# Substitutions in a minibinder against a Lachnospiraceae phage-related protein

The starting design was an 83-residue minibinder that laid a helix and part of its β-sheet against the strands of its target, a phage-related protein from Lachnospiraceae. All structures and binding changes described here were computed, not measured in the laboratory.

Target sequence: MDSLQNVLESAGLPAQRGVYTGKKKPAAYYTFLRIMKNAAVNADDKRQGSREMYRVTLFSKADFEEQLEKTLEILEAAGYYINSVDTEEFETETGYWYVPITIEILKE

Starting binder sequence: SMRIVKKVSKYNEEALIVKEDGRVYFGWRKIGSDIVYMGEVPPEDLYALLMQFRFPKELIREVVLALDEFGIPYPEELRKYVQ

A model of the two together, with the target as the first chain:
């Protein structure tokens, strides 16, 4: 079971596709969304699957640095390439830090 | 024809919404790159995508108004931006 949701949850936090819909938000969690899926062309001039790109966001009320490092390790171990980790922002209205991460993977 | 709604991001990225042939596409690039990644947005994902990339309310309204003008369906959650 190599779904992105399962990969993210193996880091120890809940993960929600799209937007978080729970009544009470956890102290830390992920959201994720596939933003692109395109056919991949192999070296033999035959298609061998697809390239997918995702936005993953880590949300945390507390310091996020350790969780971010763990997140990147788990994503890379599952075969994702880290395109970017963008500058974190603090949402004063909710009290969460959020860290946007853009990733991609070649699937067969 | 095509209408482009573009968000200027404070990150090192640009995100945009493109309408073509009754379909909605999402474009993404890192600022400074000539390469734009494009993918079709399923209608059910449009709300989550706009939230994930933190489009400001004004741009979300512009996207929804354009979709209404051309009769393109979109998630109910977006209707509040044009009410």
């Amino acid at each position: 079971m190599d779904s992105l949701q399962n990969v993210l949850e193996s880091a120890g936090l809940p993960a929600q596709r799209g937007v978080y819909t729970g009544k009470k938000k956890p102290a830390a969690y992920y959201t994720f969304l596939r933003i692109m899926k395109n056919a991949a062309v192999n070296a033999d001039d035959k298609r061998q699957g697809s390239r997918e790109m995702y936005r993953v966001t880590l949300f945390s009320k507390a310091d996020f640095e350790e969780q971010l490092e763990k997140t990147l390790e788990i994503l890379e171990a599952a075969g994702y390439y880290i395109n970017s980790v963008d500058t974190e922002e603090f949402e004063t209205e909710t009290g969460y830090w959020y860290v946007p991460i853009t990733i991609e993977i070649l699937k067969e | 024809s095509m209408r482009i709604v573009k968000k200027v991001s404070k990150y090192n990225e640009e995100a945009l919404i493109v309408k073509e042939d009754g379909r909605v596409y999402f474009g993404w690039r890192k600022i400074g790159s000539d390469i734009v990644y494009m993918g079709e947005v399923p209608p059910e994902d449009l709300y989550a995508l706009l939230m994930q990339f933190r489009f400001p309310k004004e741009l979300i309204r512009e996207v929804v108004l354009a979709l209404d003008e051309f009769g393109i369906p979109y998630p109910e959650e977006l209707r509040k931006y044009v009410q």

On the binder's first helix, Tyr47, Ala48, Leu49, Met51 and Phe53 covered a nonpolar patch formed by target Gly18, Val19, Leu33 and Ile35. From the binder's sheet, Phe26, Trp28 and Tyr37 reached target Ile35, Met36, Met53 and Thr102. Salt bridges joined binder Lys10, Glu13, Asp45 and Arg54 to target Glu89, Arg55, Arg17 and Glu91, respectively. Each step altered the working design, meaning the best binder so far, and was judged against it.

## Step 1: E13H

The substitution E13H, in the binder's second strand, made predicted binding much weaker. Glu13 had formed a salt bridge with target Arg55 while lying near the like charge of target Asp86. Histidine removed the negative charge, but the variant could not be placed reliably on the target, so the loss could not be traced to that bridge. The starting design was retained.

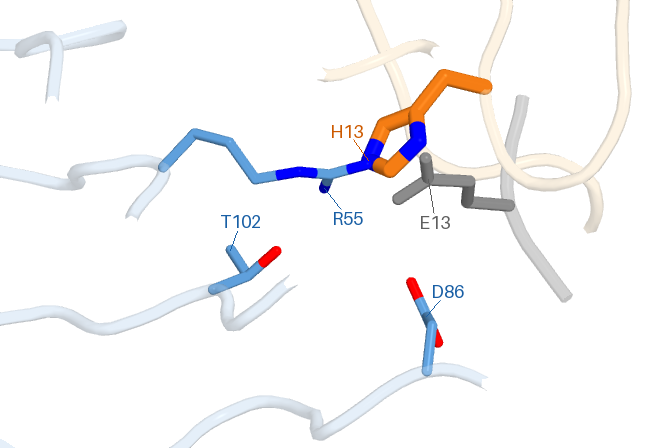
E13H overlaid on the earlier design's pose, with the old side chain in gray, the new one in orange, and target Arg55, Asp86 and Thr102 in blue. Dashes in these pictures mark polar contacts in a single prediction; the text counts only contacts that most of the models share.

## Step 2: F55I

F55I, in the loop after the first helix, caused a large predicted loss and was discarded. Binder Phe55 had made no consistent contact with the target, yet the variant had no dependable binding geometry. The contacts did not explain this; the ring may have supported the binder's own fold.

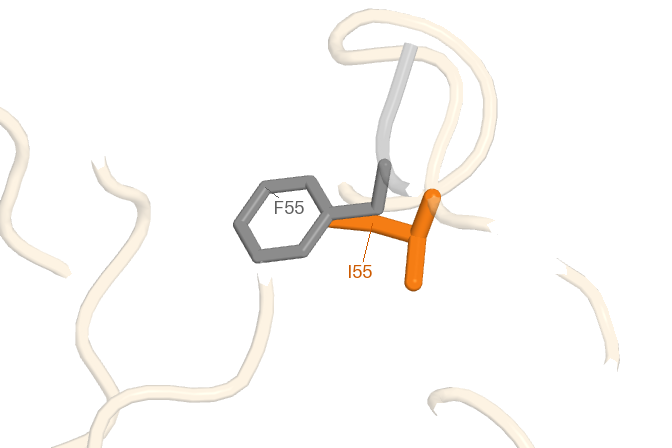
F55I on the binder, with no target residue near enough to be shown.

## Step 3: F26P and R54Q

Together, F26P in the third strand and R54Q just beyond the first helix were predicted to impair binding. Binder Phe26 had rested against target Ile35, which proline only grazed. Binder Gln54 still lay against target Tyr98 but lacked arginine's hydrogen bond to it and the salt bridge to target Glu91.

Elsewhere, binder Ser9 and Asn12 gained hydrogen bonds, and binder Glu14 replaced Glu13 as the partner of target Arg55. Either substitution could have been responsible, since proline suits strands poorly and glutamine carries no charge. Neither was kept.

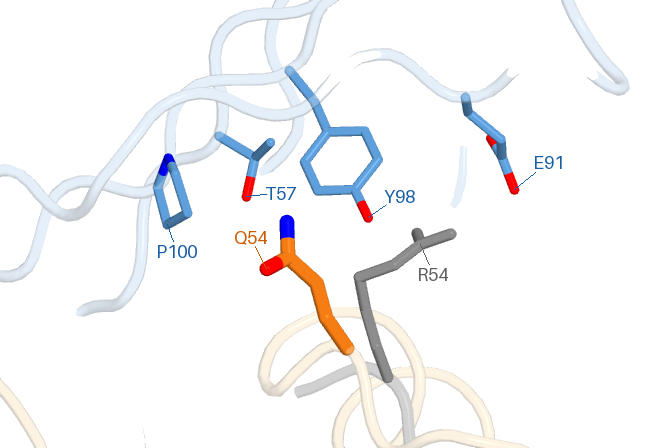
R54Q beside target Thr57, Glu91, Tyr98 and Pro100.

## Step 4: M2E and E14Q

Combining M2E in the first strand with E14Q in the second gave a predicted gain, and both entered the working design. Neither position touched the target consistently, before or after. Binder Gln52 acquired a hydrogen bond to the backbone of target Phe32, while binder Glu13 lost its salt bridge to target Arg55, suggesting that this bridge was dispensable. The benefit appeared indirect and could not be assigned to either substitution.

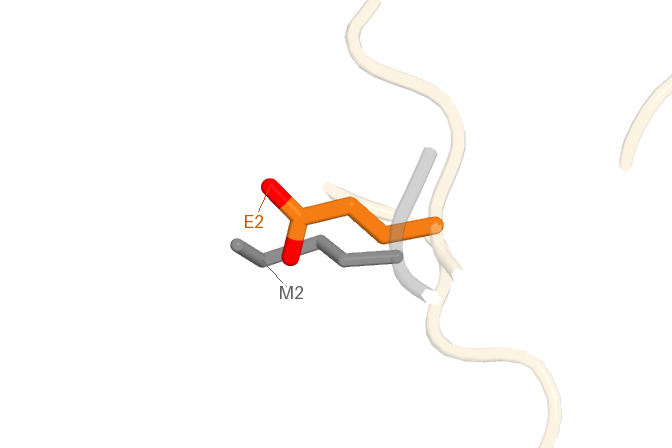
M2E on the binder, with no target residue within drawing distance.

## Step 5: F53D

F53D, in the first helix, produced a much poorer predicted binder and was rejected. Binder Phe53 had lain against target Ile35 and Arg55. Aspartate formed a salt bridge with that arginine but gave up the isoleucine, and neighboring binder Gln52 exchanged its hydrogen bonds to the target backbone at Gly18 and Phe32 for one at Arg55. An ion pair was probably poor compensation for placing a charge where nonpolar surfaces had met.

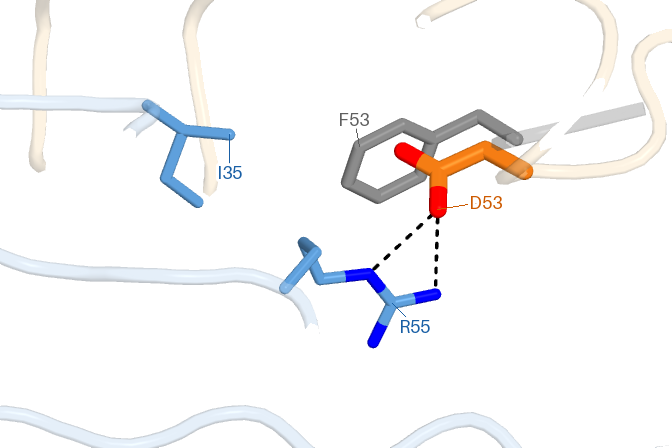
F53D with target Ile35 and Arg55.

## Step 6: M38Y

With M38Y, in the fourth strand, predicted binding was essentially unchanged. Binder Met38 had only brushed target Met36 and Asn38. Tyr38 paired its backbone with that of target Ala40, binder Val36 did likewise with target Asn42, and binder Phe26 and Trp28 made additional contacts. Binder Gln52, however, lost its bond to target Phe32. The new contacts brought no net advantage, and methionine stayed.

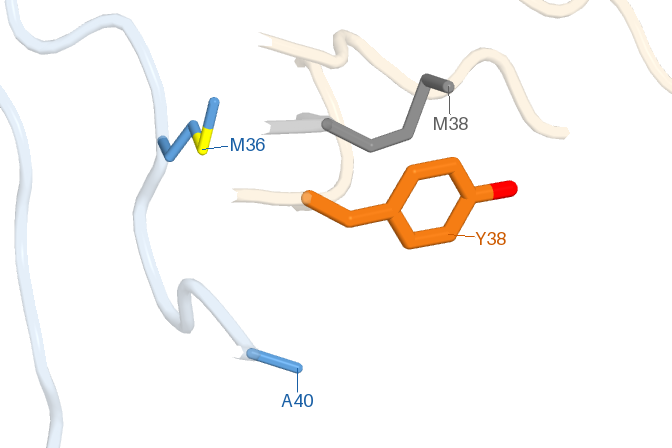
M38Y near target Met36 and Ala40.

## Step 7: I35R

The predicted effect of I35R, in the loop before the fourth strand, was positive, and the substitution was carried forward. Binder Ile35 had lacked a steady partner, whereas arginine leaned on target Val41 despite the nearby positive charge of target Arg51. The backbones of binder Asp34 and Val36 gained hydrogen bonds to target Asn42, and binder Trp28 reached target Ser84.

Binder Asp45 and Gln52 lost contacts with target Leu33 and Phe32, respectively. Arginine's long aliphatic stem can serve as a packing surface, and it may have helped settle the two loops together.

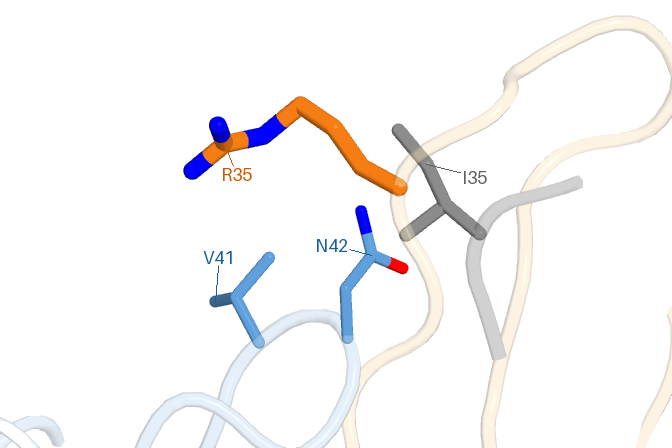
I35R alongside target Val41 and Asn42.

## Step 8: F26L and L49F

Predicted binding was weaker when F26L in the third strand accompanied L49F in the first helix. Binder Phe26 had touched target Ile35 and Met36, and the smaller leucine held neither. Binder Phe49 met target Leu33 and Ile35, just as Leu49 had. Binder Trp28, Asp34 and Tyr37 also lost contacts. This pattern suggested a loosening around position 26, although the two effects were not separated, and both substitutions were dropped.

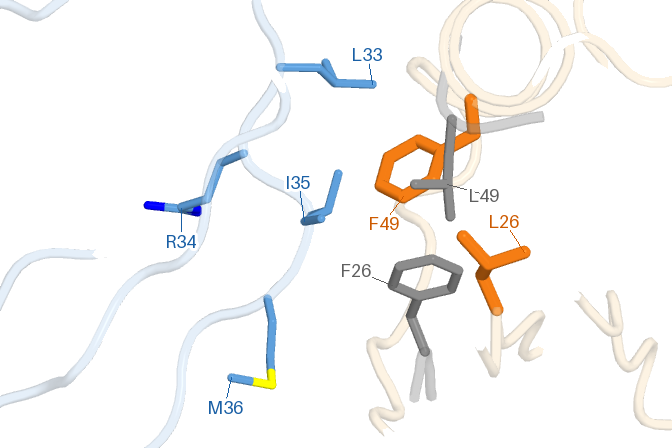
L49F and F26L with target Leu33, Arg34, Ile35 and Met36.

## Step 9: L49E

L49E was predicted to impair binding severely. Binder Leu49 had nestled against target Leu33 and Ile35, and with glutamate at this helical position no reliable complex emerged. Burying a carboxylate between hydrocarbon side chains strips away its water without supplying polar partners, which plausibly accounted for the result. Leucine was retained.

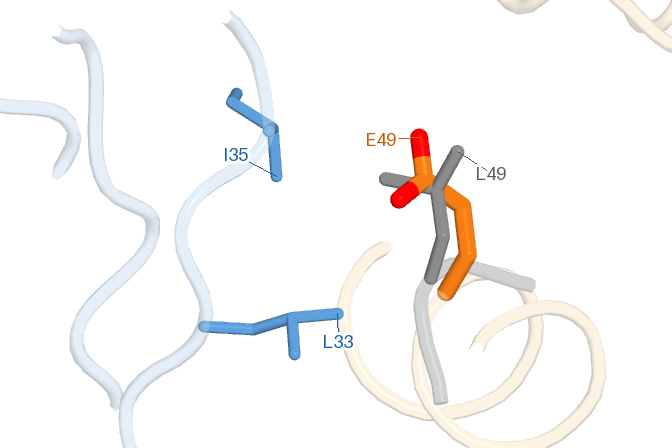
L49E with target Leu33 and Ile35.

## Step 10: R54P

R54P, in the loop following the first helix, led to a predicted loss and was set aside. Binder Arg54 had paired with target Glu91 and both touched and hydrogen-bonded to target Tyr98; proline made no lasting contact. Within the helix, binder Ala48 lost target Gly18, and binder Gln52 traded its bonds to target Thr31 and Thr57 for one from its backbone to target Arg55. The missing guanidinium group and proline's constrained backbone may both have contributed.

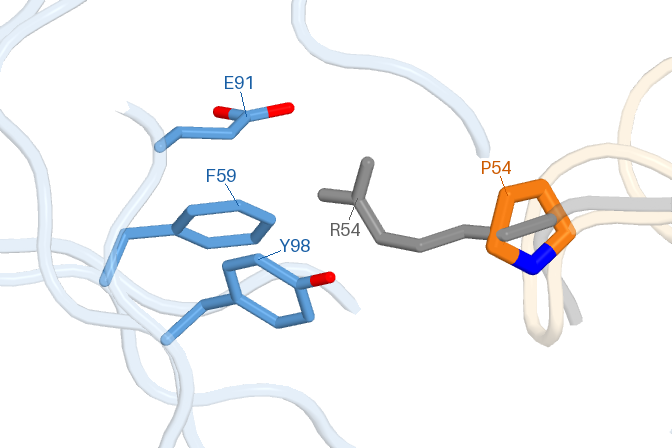
R54P near target Phe59, Glu91 and Tyr98.

## Step 11: Y37F and F53Q

The pairing of Y37F in the fourth strand with F53Q in the first helix had a strongly negative predicted effect. Binder Tyr37 had sat among target Met36, Val41, Arg51, Met53 and Glu104, hydrogen-bonding to target Asn83 and Glu104, while binder Phe53 had covered target Ile35 and Arg55. One substitution removed a hydroxyl group and the other replaced a nonpolar ring with an amide. The variant's placement was too uncertain to show which mattered more, and neither was adopted.

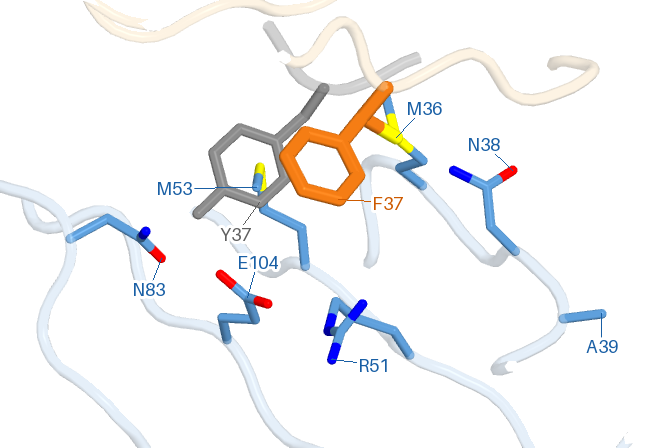
Y37F among target Met36, Arg51, Met53, Asn83 and Glu104.

## Step 12: Y11R and F53L

Y11R, in the loop before the second strand, and F53L, in the first helix, together left predicted binding about the same. Binder Tyr11 had touched target Asp86 and Thr87 and hydrogen-bonded to the latter. Arginine stayed against target Asp86 and bonded to the backbone of target Val85. Binder Leu53 kept target Arg55 but not Ile35, and the helix lost other contacts, including its salt bridge to target Arg17.

Leucine seemed better tolerated at position 53 than aspartate, consistent with a preference for nonpolar side chains, though Arg11 might have masked a cost. The working design was not changed.

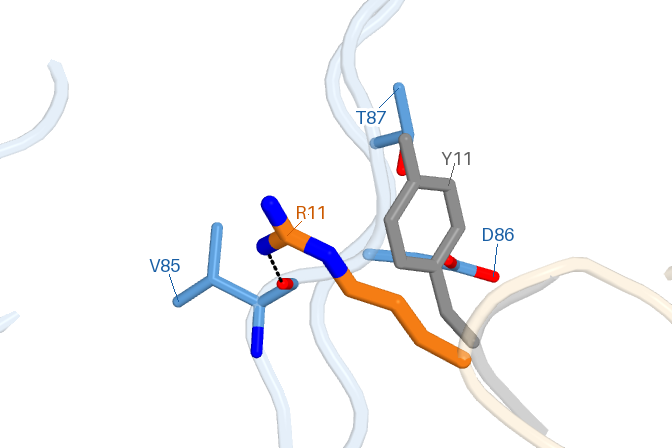
Y11R beside target Val85, Asp86 and Thr87.

## Step 13: P42D

P42D, in the loop leading into the first helix, made predicted binding stronger and joined the working design. Proline had had no regular target partner, but aspartate formed salt bridges with target Arg34 and Lys37. Binder Glu40 also settled against that lysine and paired with its backbone. Binder Asp45 regained target Leu33, while binder Leu49 and Gln52 lost it and Gln52 also lost its bond to target Thr31. A carboxylate facing two basic side chains apparently outweighed these losses.

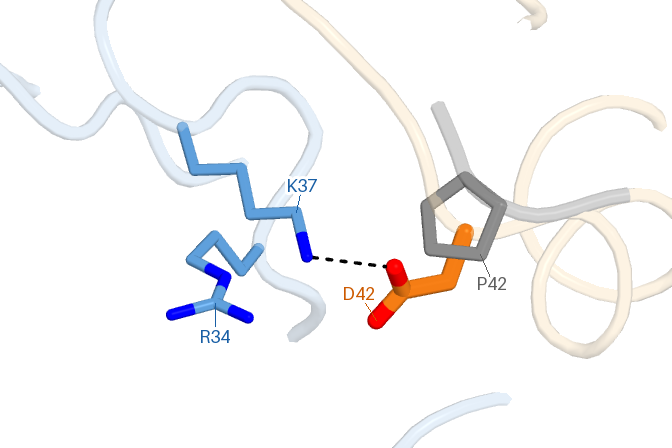
P42D with target Arg34 and Lys37.

## Step 14: Y37R

The fourth-strand substitution Y37R yielded a poorer predicted binder and was not kept. Arginine preserved contacts with target Met36, Val41 and Met53 and formed a salt bridge with target Glu104. It lacked tyrosine's contact with target Arg51 and hydrogen bond to target Asn83. A rigid ring tipped with a hydroxyl probably fitted this partly polar site better than a flexible cation.

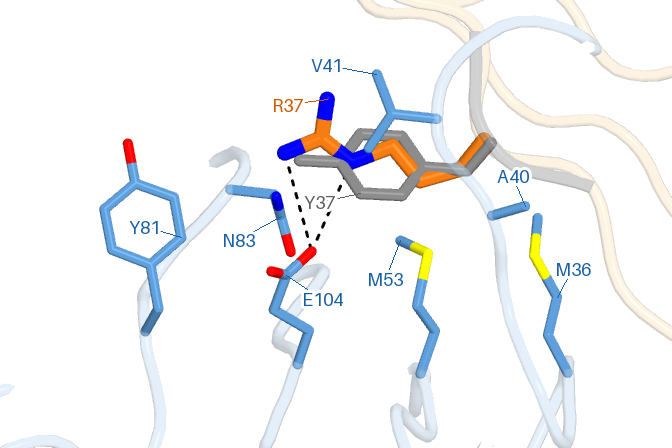
Y37R among target Met36, Val41, Met53, Asn83 and Glu104.

## Step 15: E40D and D42G

A predicted loss followed E40D in the fourth strand combined with D42G in the adjoining loop. Binder Asp40 maintained the backbone pairing with target Lys37 but no longer packed against it. Binder Gly42 could not form the salt bridges to target Arg34 and Lys37, and binder Tyr47 parted from target Val19. The result agreed with the benefit of Asp42 in step 13, although shortening Glu40 may also have mattered. Both substitutions were discarded.

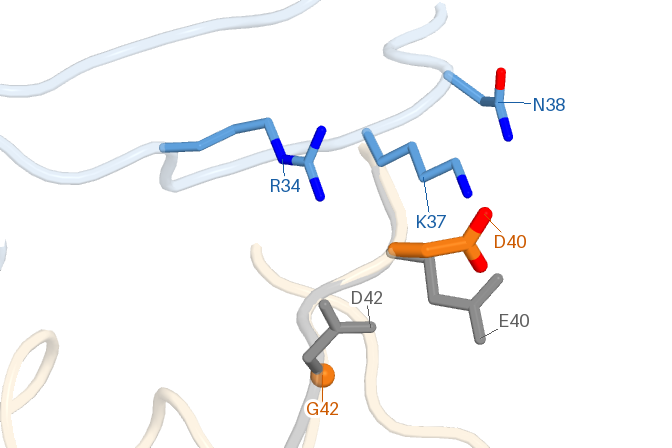
E40D and D42G near target Arg34, Lys37 and Asn38.

## Step 16: D45M

D45M, in the first helix, had a negative predicted effect. Methionine still touched target Leu33 but could not reproduce aspartate's salt bridge to target Arg17. Binder Tyr47 lost target Val19, although binder Gln52 recovered hydrogen bonds to target Thr31 and Thr57. The charge pair may have helped position this end of the helix, and aspartate remained.

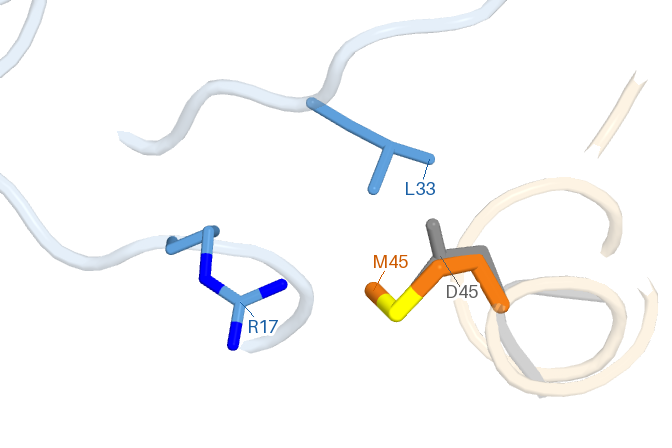
D45M with target Arg17 and Leu33.

## Step 17: M38L

The predicted effect of M38L, in the fourth strand, was neutral, so methionine was kept. Both residues made the same main-chain hydrogen bond with target Ala40. Together with the tyrosine result in step 6, this suggested that binder position 38 contributed mainly through its backbone.

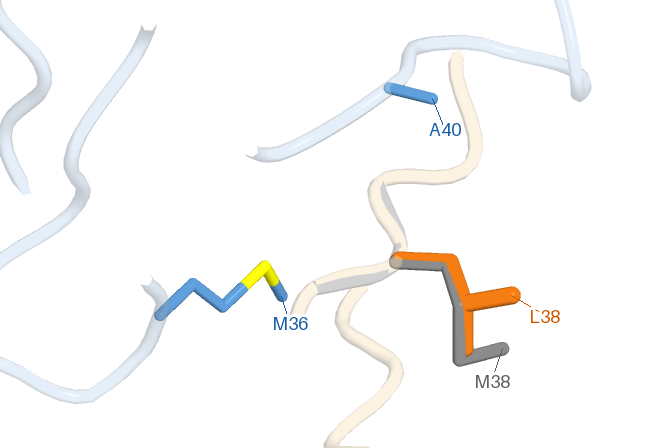
M38L beside target Met36 and Ala40.

## The final design and the target's preferences

The best design overall arose in step 13 and carried M2E, E14Q, I35R and P42D. Its predicted binding was much stronger than that of the starting design, and its interface was modelled with confidence.

Final binder sequence: SERIVKKVSKYNEQALIVKEDGRVYFGWRKIGSDRVYMGEVDPEDLYALLMQFRFPKELIREVVLALDEFGIPYPEELRKYVQ

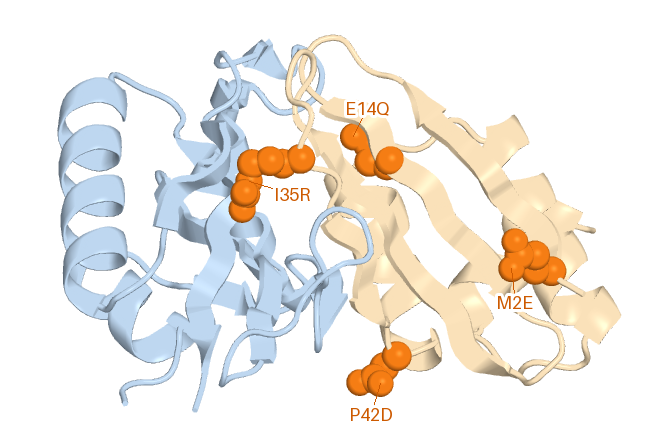
The whole final complex, with the target in pale blue, the binder in pale orange, and side chains that differ from the start as orange spheres.

The predictions favored a nonpolar center over target Leu33, Ile35 and Met36, supplied by binder Phe26, Ala48, Leu49 and a hydrophobic residue at position 53. Beside it, they favored tyrosine at binder position 37, packing with binder Trp28 around target Met53 while bonding to target Asn83 and Glu104.

Around this center, they favored complementary charges: binder Asp42 for target Arg34 and Lys37, binder Asp45 for target Arg17, and binder Arg54 for target Glu91. Backbone pairing along target Lys37 to Asn42 accompanied predicted gains, with arginine preferred to isoleucine at binder position 35 and some freedom at position 38.

The changes to avoid, according to the predictions, were acidic side chains at binder positions 49 and 53, arginine at 37, proline at 54, and removal of the charges at 42 and 45. They also favored retaining binder Glu13 and Phe55, for reasons that the final interface did not reveal.